The target was a DUF2834 domain-containing protein from Sar, possibly a single domain of it, and the binder was an 85-residue minibinder.

Target sequence: MSISILQAGPAIMYGGLALGLGYGTFVREKEPSWKMPAIISAGFFCFTAFTVYQEGLLGVIPNHTSNYWGNQVWYDLLYSVGLFWFALVQRAKKVGMPLLPWFIYVICTASIGGLHMYARILHLEEEKGKRDDGPVNANSGLL

Starting binder: GLMEEALELLKELIEKGDDSSQMMIGDVVEIIVFQILIEKYEEELKNGPPNPDEVRAVISFFKLLQGTLIVMLEDDLAAEAAANN

Predicted starting complex, target first:
Amino acid sequence: MSISILQAGPAIMYGGLALGLGYGTFVREKEPSWKMPAIISAGFFCFTAFTVYQEGLLGVIPNHTSNYWGNQVWYDLLYSVGLFWFALVQRAKKVGMPLLPWFIYVICTASIGGLHMYARILHLEEEKGKRDDGPVNANSGLL
Amino acid sequence: GLMEEALELLKELIEKGDDSSQMMIGDVVEIIVFQILIEKYEEELKNGPPNPDEVRAVISFFKLLQGTLIVMLEDDLAAEAAANN
Repeated sequence: MSISILQAGPAIMYGGLALGLGYGTFVREKEPSWKMPAIISAGFFCFTAFTVYQEGLLGVIPNHTSNYWGNQVWYDLLYSVGLFWFALVQRAKKVGMPLLPWFIYVICTASIGGLHMYARILHLEEEKGKRDDGPVNANSGLL
Repeated sequence: GLMEEALELLKELIEKGDDSSQMMIGDVVEIIVFQILIEKYEEELKNGPPNPDEVRAVISFFKLLQGTLIVMLEDDLAAEAAANN
């Protein structure tokens, strides 16, 4: 019995998600480096570009409209996008990100845009923290 | 053109190599990939596809995303220039 990448990939990614969430929840004390969501977004963008090149963009339609499970996955995607958008958008505002381009990008690319947005937020927050770490304001959040 | 400008900027960002440049490399690579996809589908349109309106819609979608990424990249470049002055 051979196992194709289409069969194995989803299980590997599910296991990877569970381990990643477990690590982030029970081991780490901080949010990830901006590079973590950036690399995941870039990898998924590459896979998505490959999928579009091989199967065409409009192949997405029958994959989500042919049965109730196709609908369910589509709705799960939409709710997940809404969830992370509202979890992130105020942080994006605080760091001065141009919201309309990011809105378009996220609406069109879902988690690719969402991970990219999160990476950008983390990067800009880190840069702001460096500028705010003058002698007087250093570690002001310790207390 | 756009491809030549993007490749030159990519070279400059790779040579600079700091965190801000690394962040922008992703945007530039995405712009380049969308250009490749646009050119592929524009060539398909020239070859008389059975569904030309669908091909045009796909091209428009890629151009929208590419344009959006260019706006985001220009914002990043302006912020970098301001930070260095």

The site was mostly helical. It included nonpolar and aromatic target residues such as W34, F45, Y53, L57 and Y105, along with polar ones such as K35, H116 and R120. The binder faced it with helices 2 and 3. All structures and effects on binding described here came from computation, not experiment. Each variant was made from, and compared with, the best design so far, called the baseline.

## Variant 1: Q22→R

Binder Q22, on helix 2, hydrogen-bonded to target K35. Introducing Q22→R gave no real shift in predicted binding. The arginine lost that bond and put a positive charge near K35, apparently at little cost. The starting design remained the baseline.

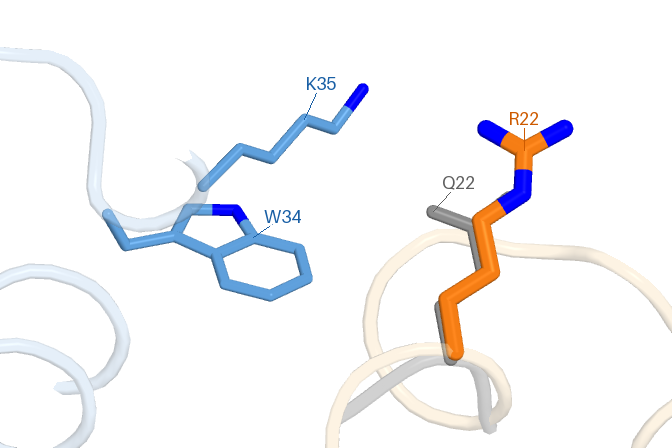
Q22→R beside target W34 and K35, with the old side chain gray, the new one orange and target residues blue. Here and below, any dashes link polar atoms that lie close in one sampled model; the discussion ignores those that don't recur across predictions.

## Variant 2: Q35→E

Binder Q35, on helix 2, had no steady contact with the target. Our calculations indicated that Q35→E was roughly neutral toward complex formation. The glutamate found no partner either, so its charge probably had little to act on. It was not kept.

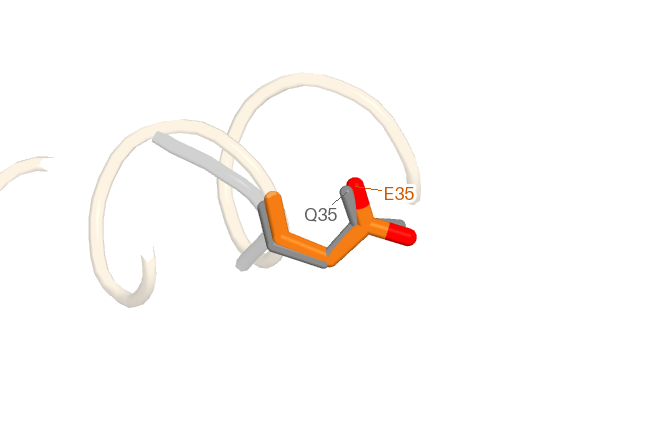
Q35→E, with no target residue close enough to be drawn.

## Variant 3: L7→K and M23→F

Binder L7, on helix 1, made no lasting target contact, while M23, on helix 2, lay against target W34, A119, R120 and H123. Following L7→K and M23→F, the binder was predicted to bind more strongly.

K7 stayed out of the interface. F23 kept W34, A119 and R120 and exchanged H123 for H116, while binder D19 came near the like-charged target E127. A rigid ring fitting between tryptophan and histidine was a plausible source of the gain, though neither change was tested alone. Both entered the baseline.

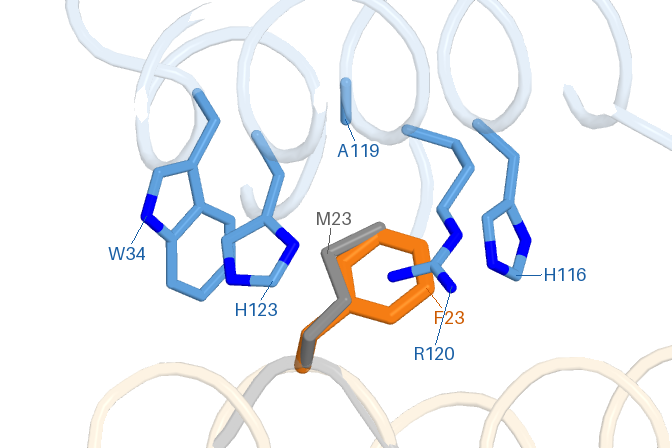
M23→F among target W34, H116, A119, R120 and H123.

## Variant 4: E30→Y and A83→F

Binder E30, on helix 2, rested on target F45 and hydrogen-bonded to Y105 and H116. Binder A83, on helix 3, only grazed target R131. For the variant with E30→Y and A83→F, predicted binding deteriorated sharply.

Y30 hydrogen-bonded to target S41 and the backbone of S41 and A42, and packed against A42, F45, Y105 and H116. F83 leaned on R131. However, the glutamate's hydrogen bonds were gone, and binder L64 and L65 lost target I104 and Y105, respectively. The added bulk may have disturbed the seating of helix 3. The pair was dropped.

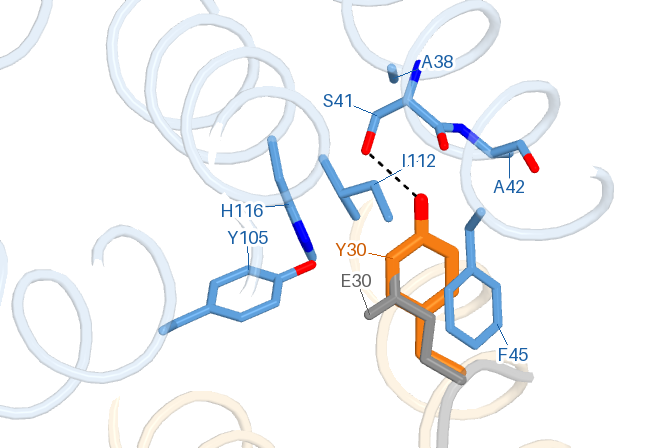
E30→Y among target A38, S41, A42, F45, Y105, I112 and H116.

## Variant 5: E30→G and D76→Q

Binder E30 linked target F45, Y105 and H116, and D76, on helix 3, formed a salt bridge with target R120. The computed call on E30→G with D76→Q was much worse.

G30 barely reached F45, and Q76 touched R120 without a salt bridge. Binder D19 gained a salt bridge to target K130, while L65 lost target Y105. Glycine removes side-chain hydrogen bonds and tends to weaken helices, making it a likely contributor, but the effects could not be separated. Neither change was kept.

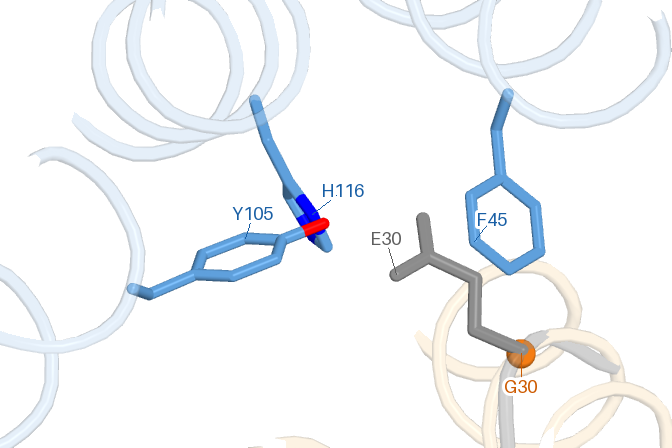
E30→G near target F45, Y105 and H116.

## Variant 6: D19→E and E30→G

Binder D19, on helix 2, touched target W34 and paired with K35, close to the acidic E126 and E127. Binder E30 held its bonds to target Y105 and H116. When D19→E and E30→G went into the binder, predicted affinity fell steeply.

E19 lost W34 and K35 but remained near the like charges. G30 again only brushed F45, and binder T68 lost target I104. Two large losses sharing E30→G cast suspicion on the glycine, although the broken salt bridge could also have mattered. The baseline stood.

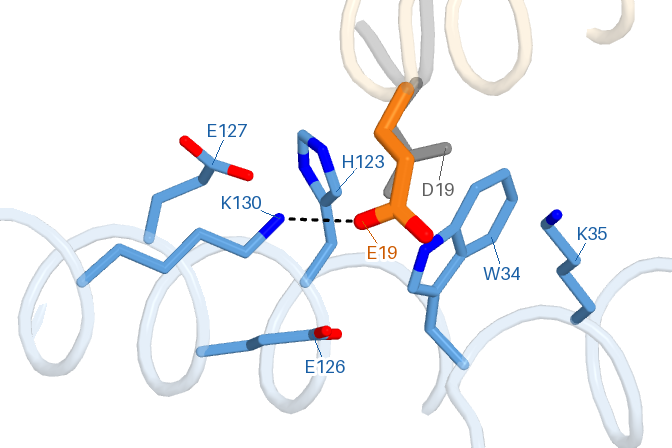
D19→E near target W34, K35, H123, E126, E127 and K130.

## Variant 7: F23→P and F34→Y

Binder F23 sat against target W34, H116, A119 and R120, and binder F34, also on helix 2, against target F45. Introducing F23→P and F34→Y brought a large decline in predicted binding.

P23 reached only W34 and H123, whereas Y34 retained F45. Binder Q22 lost its bond to target K35, and D19 picked up a backbone hydrogen bond to target H123 and a salt bridge to K130. Proline, which distorts helices and covers less surface, seemed the likelier cause. Both changes were discarded.

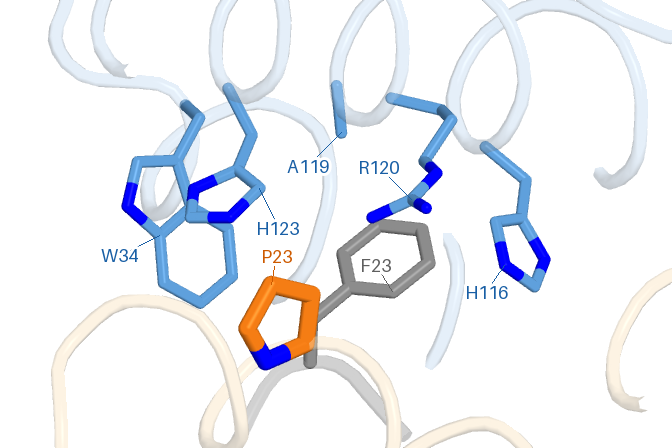
F23→P among target W34, H116, A119, R120 and H123.

## Variant 8: Q22→K

In this baseline, binder Q22 touched target W34 as well as bonding to K35. Our calculations indicated that Q22→K had little effect on complex formation. Lysine gave up both interactions and sat near the positive K35. As with arginine, this suggested that the hydrogen bond contributed little. Q22 stayed.

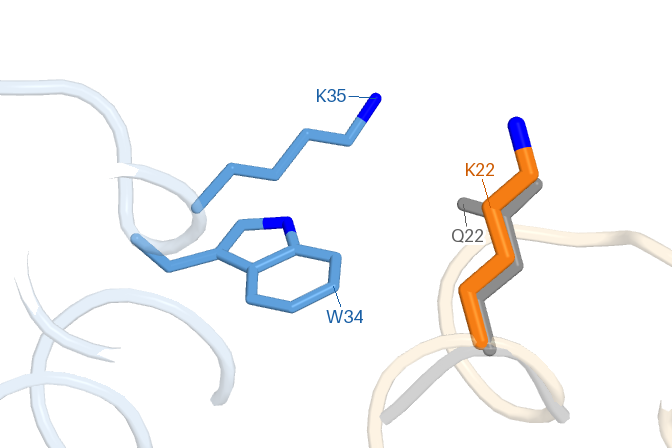
Q22→K beside target W34 and K35.

## Variant 9: L37→M

Binder L37, on helix 2, made only glancing contact with target V52 and Y53. Following L37→M, the binder was predicted to bind about as strongly as before. Methionine settled against V52 alone, perhaps too small a gain in buried surface to matter. It was not adopted.

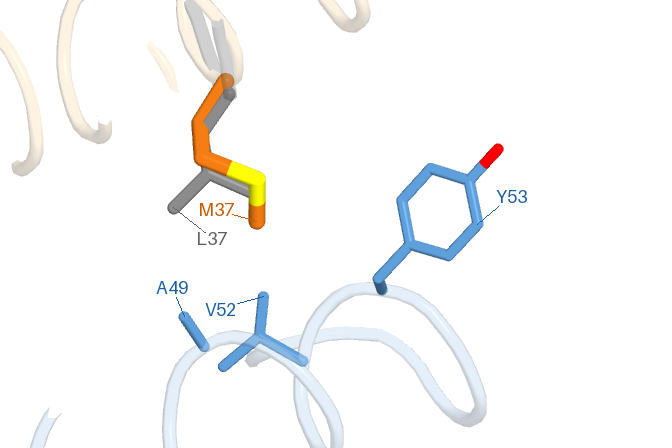
L37→M near target A49, V52 and Y53.

## Variant 10: Q22→V

Binder Q22 contacted target W34 and K35. For the Q22→V variant, modelled binding persisted essentially unchanged. Valine kept W34 but could not hydrogen-bond to K35. The position thus appeared tolerant of both basic and small nonpolar side chains. The baseline was retained.

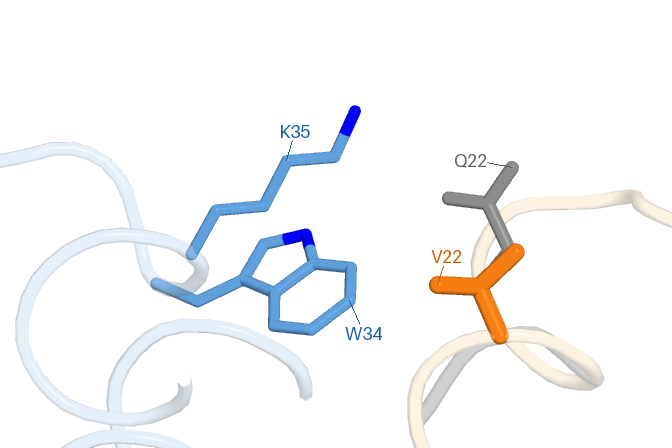
Q22→V beside target W34 and K35.

## Variant 11: K40→Y

Binder K40, on helix 2, lay against target Y53. The predicted call on K40→Y was worse. The new ring hardly met Y53, and binder L65 lost target Y105. A flexible lysine chain may have followed the face of Y53 better than a rigid ring could. K40 was kept.

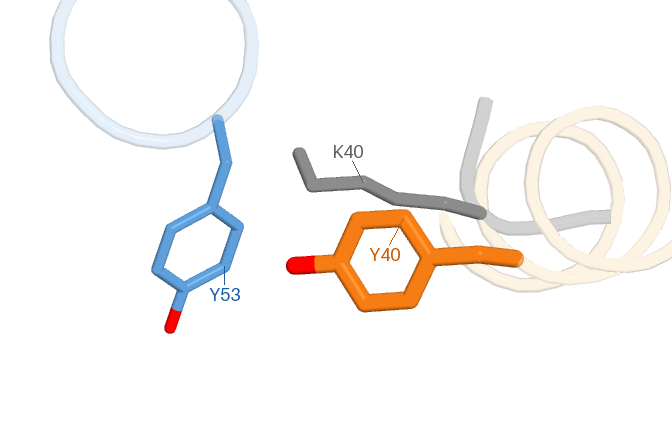
K40→Y beside target Y53.

## Variant 12: L65→M

Binder L65, on helix 3, packed against target Y105, C108 and T109. With L65→M in the binder, predicted affinity held about level. Methionine kept only C108, and binder L64 lost target I104. The contacts did not explain why this thinner packing was tolerated. The change was not carried forward.

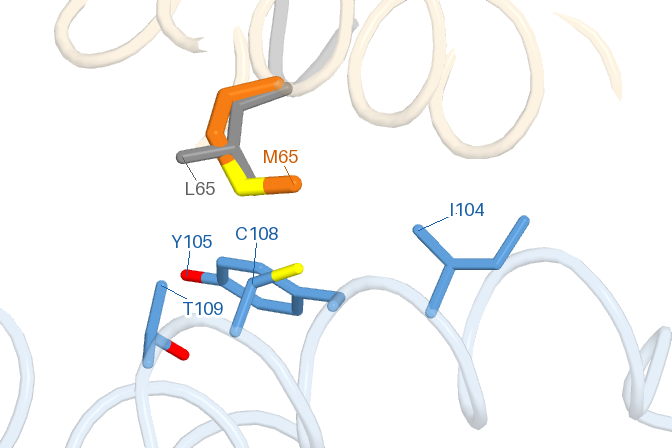
L65→M near target I104, Y105, C108 and T109.

## Variant 13: Y41→V and V58→L

Binder Y41, on helix 2, skimmed target V52, G56 and L57. Binder V58, on helix 3, sat against target L57 and L58. Introducing Y41→V and V58→L produced a large drop in predicted binding.

V41 had no steady target contact, the new leucine kept only target L57, and binder L65 lost target Y105. Shrinking one side chain while enlarging the other may have spoiled the fit around L57, though neither could be blamed individually. Both were dropped.

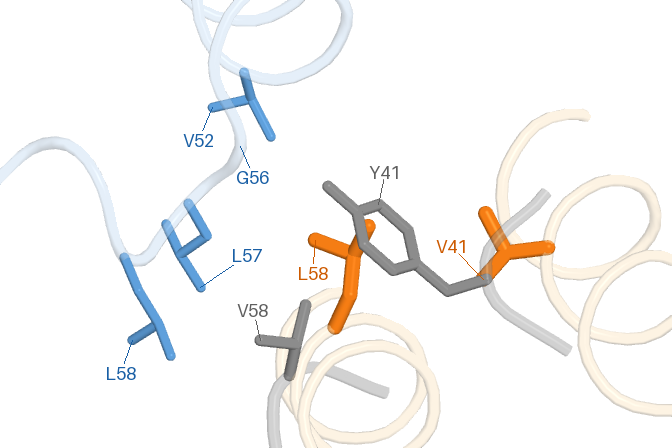
V58→L and Y41→V around target V52, G56, L57 and L58.

## Variant 14: L69→M

Binder L69, on helix 3, touched target Y105. Our calculations indicated that L69→M neither clearly favored nor disfavored complex formation. Methionine retained Y105 and extended to H116, but the extra reach may have been offset by the cost of ordering a more flexible chain. L69 stayed.

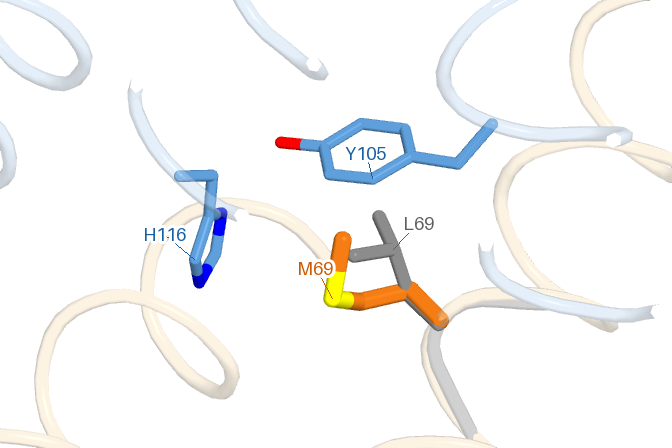
L69→M beside target Y105 and H116.

## Variant 15: E30→Y

Binder E30, resting on target F45 and bonded to Y105 and H116, was now changed alone. Following E30→Y, the binder was predicted to bind more weakly, and the change was rejected.

Tyrosine again bonded to target S41 and the S41 and A42 backbone, and packed against A42, F45, Y105 and H116. This broader contact apparently could not replace the carboxylate's hydrogen bonds, which glycine had also lacked. The loss was smaller than in variant 4, suggesting that A83→F had added a penalty there.

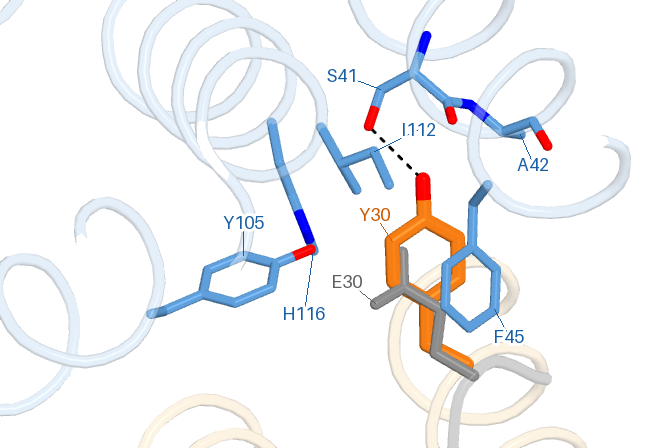
E30→Y among target S41, A42, F45, Y105, I112 and H116.

## Variant 16: D76→E

Binder D76 both packed against and formed a salt bridge with target R120. For the D76→E variant, predicted binding improved. Glutamate stayed against R120 but no longer made the salt bridge, so the contacts did not account for the gain. Its greater preference for helices may have helped. E76 joined the baseline.

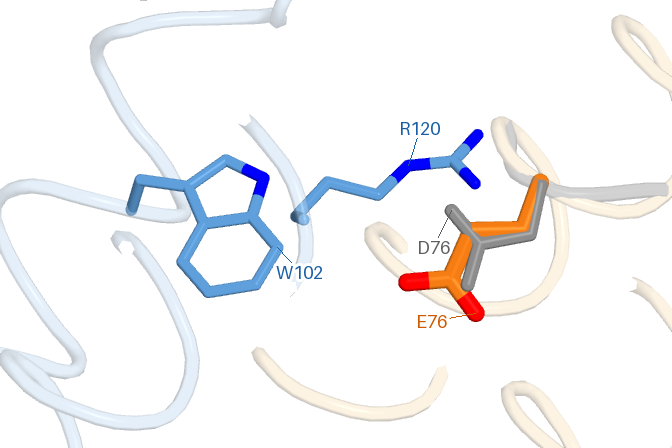
D76→E near target W102 and R120.

## Variant 17: L37→F

Binder L37 still only brushed target V52 and Y53. The computed call on L37→F was better.

Phenylalanine packed against target A49, V52 and Y53. The broad ring probably filled a nonpolar patch that leucine and methionine had covered only partly. Binder T68 gained target Y105 as L65 lost it, so losing that L65 contact was not in itself a sign of a poorer design. F37 was carried forward.

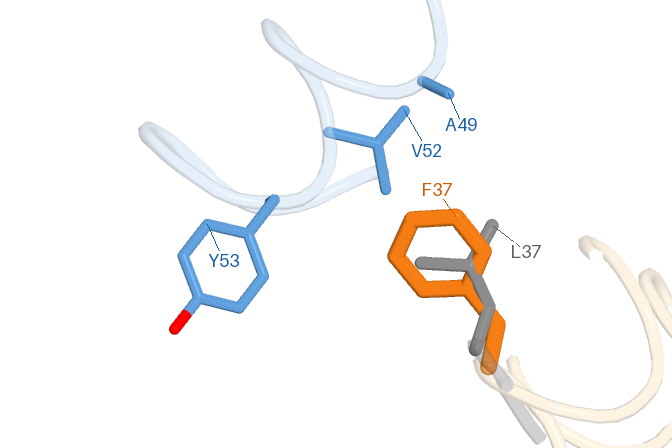
L37→F near target A49, V52 and Y53.

## Variant 18: E54→D and E76→V

On helix 3, binder E54 touched target L58, and E76 touched target R120. When E54→D and E76→V were put into the binder, predicted affinity fell.

Both new residues kept those partners, although binder Q22 lost target W34. Valine removed a negative charge beside R120, and both replacements favor helices less than glutamate does. Either effect might have contributed. The pair was not kept.

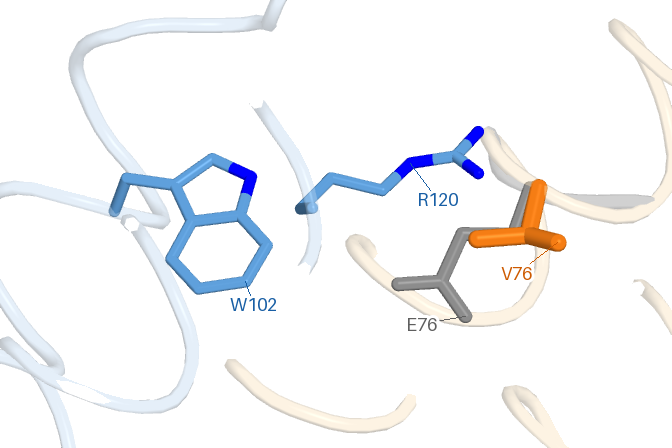
E76→V near target W102 and R120.

## Variant 19: Y41→W

Binder Y41 lightly touched target V52, G56 and L57. Introducing Y41→W left predicted binding about where it was. Tryptophan pressed more firmly on V52 and G56, and binder F62 gained target V52. The contacts did not reveal why this brought no benefit. Y41 stayed.

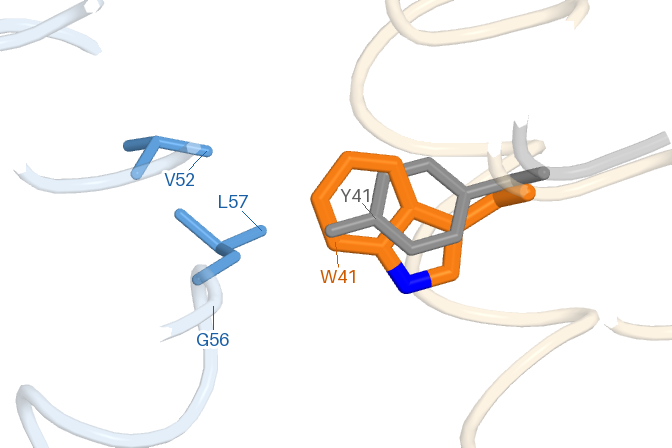
Y41→W near target V52, G56 and L57.

## The final design and what the target favors

The best design came from variant 17 and carried L7→K, M23→F, L37→F and D76→E. It was predicted to bind far better than the start, with a confidently modelled interface.

Final binder: GLMEEAKELLKELIEKGDDSSQFMIGDVVEIIVFQIFIEKYEEELKNGPPNPDEVRAVISFFKLLQGTLIVMLEDELAAEAAANN

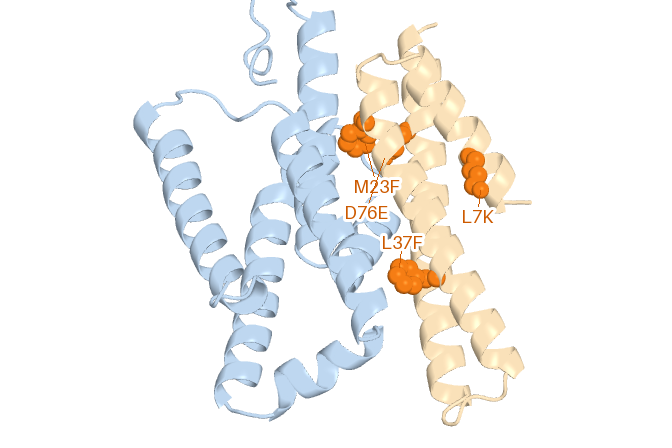
The final complex, with the target pale blue, the binder pale orange and side chains that differ from the start shown as orange spheres.

On helix 2, the predictions favored phenylalanine at binder position 37, against target A49, V52 and Y53. They probably favored it at 23 too, against target W34, H116, A119 and R120, though that gain was shared with L7→K. Between them, binder E30 was preferred over every replacement tried, likely for its hydrogen bonding to target Y105. Lysine suited binder position 40 better than tyrosine, and glutamate suited 76, beside target R120, better than aspartate.

The rest of the modelled interface combined nonpolar packing with a few polar links. Binder V33 and F34 covered target F45, V58, F61 and F62 gathered around target L57, and L65, T68, L69 and M72 lined the target stretch from P101 to T109. Binder D19 paired with target K35, and D27 bonded to target H116. Several of these positions were never varied, so their ideal side chains remained unknown.

Binder position 22 tolerated varied chemistry, and glutamate at 35, methionine at 65 or 69 and tryptophan at 41 made little predicted difference. The predictions argued against tyrosine at 30 or 40 and, from paired changes only, against glycine at 30, proline at 23, phenylalanine at 83, Y41→V with V58→L, and E54→D with E76→V. Overall, they favored filling loosely covered nonpolar surface with a well-fitting ring while preserving the central glutamate and intact helices, since added contact alone did not reliably help.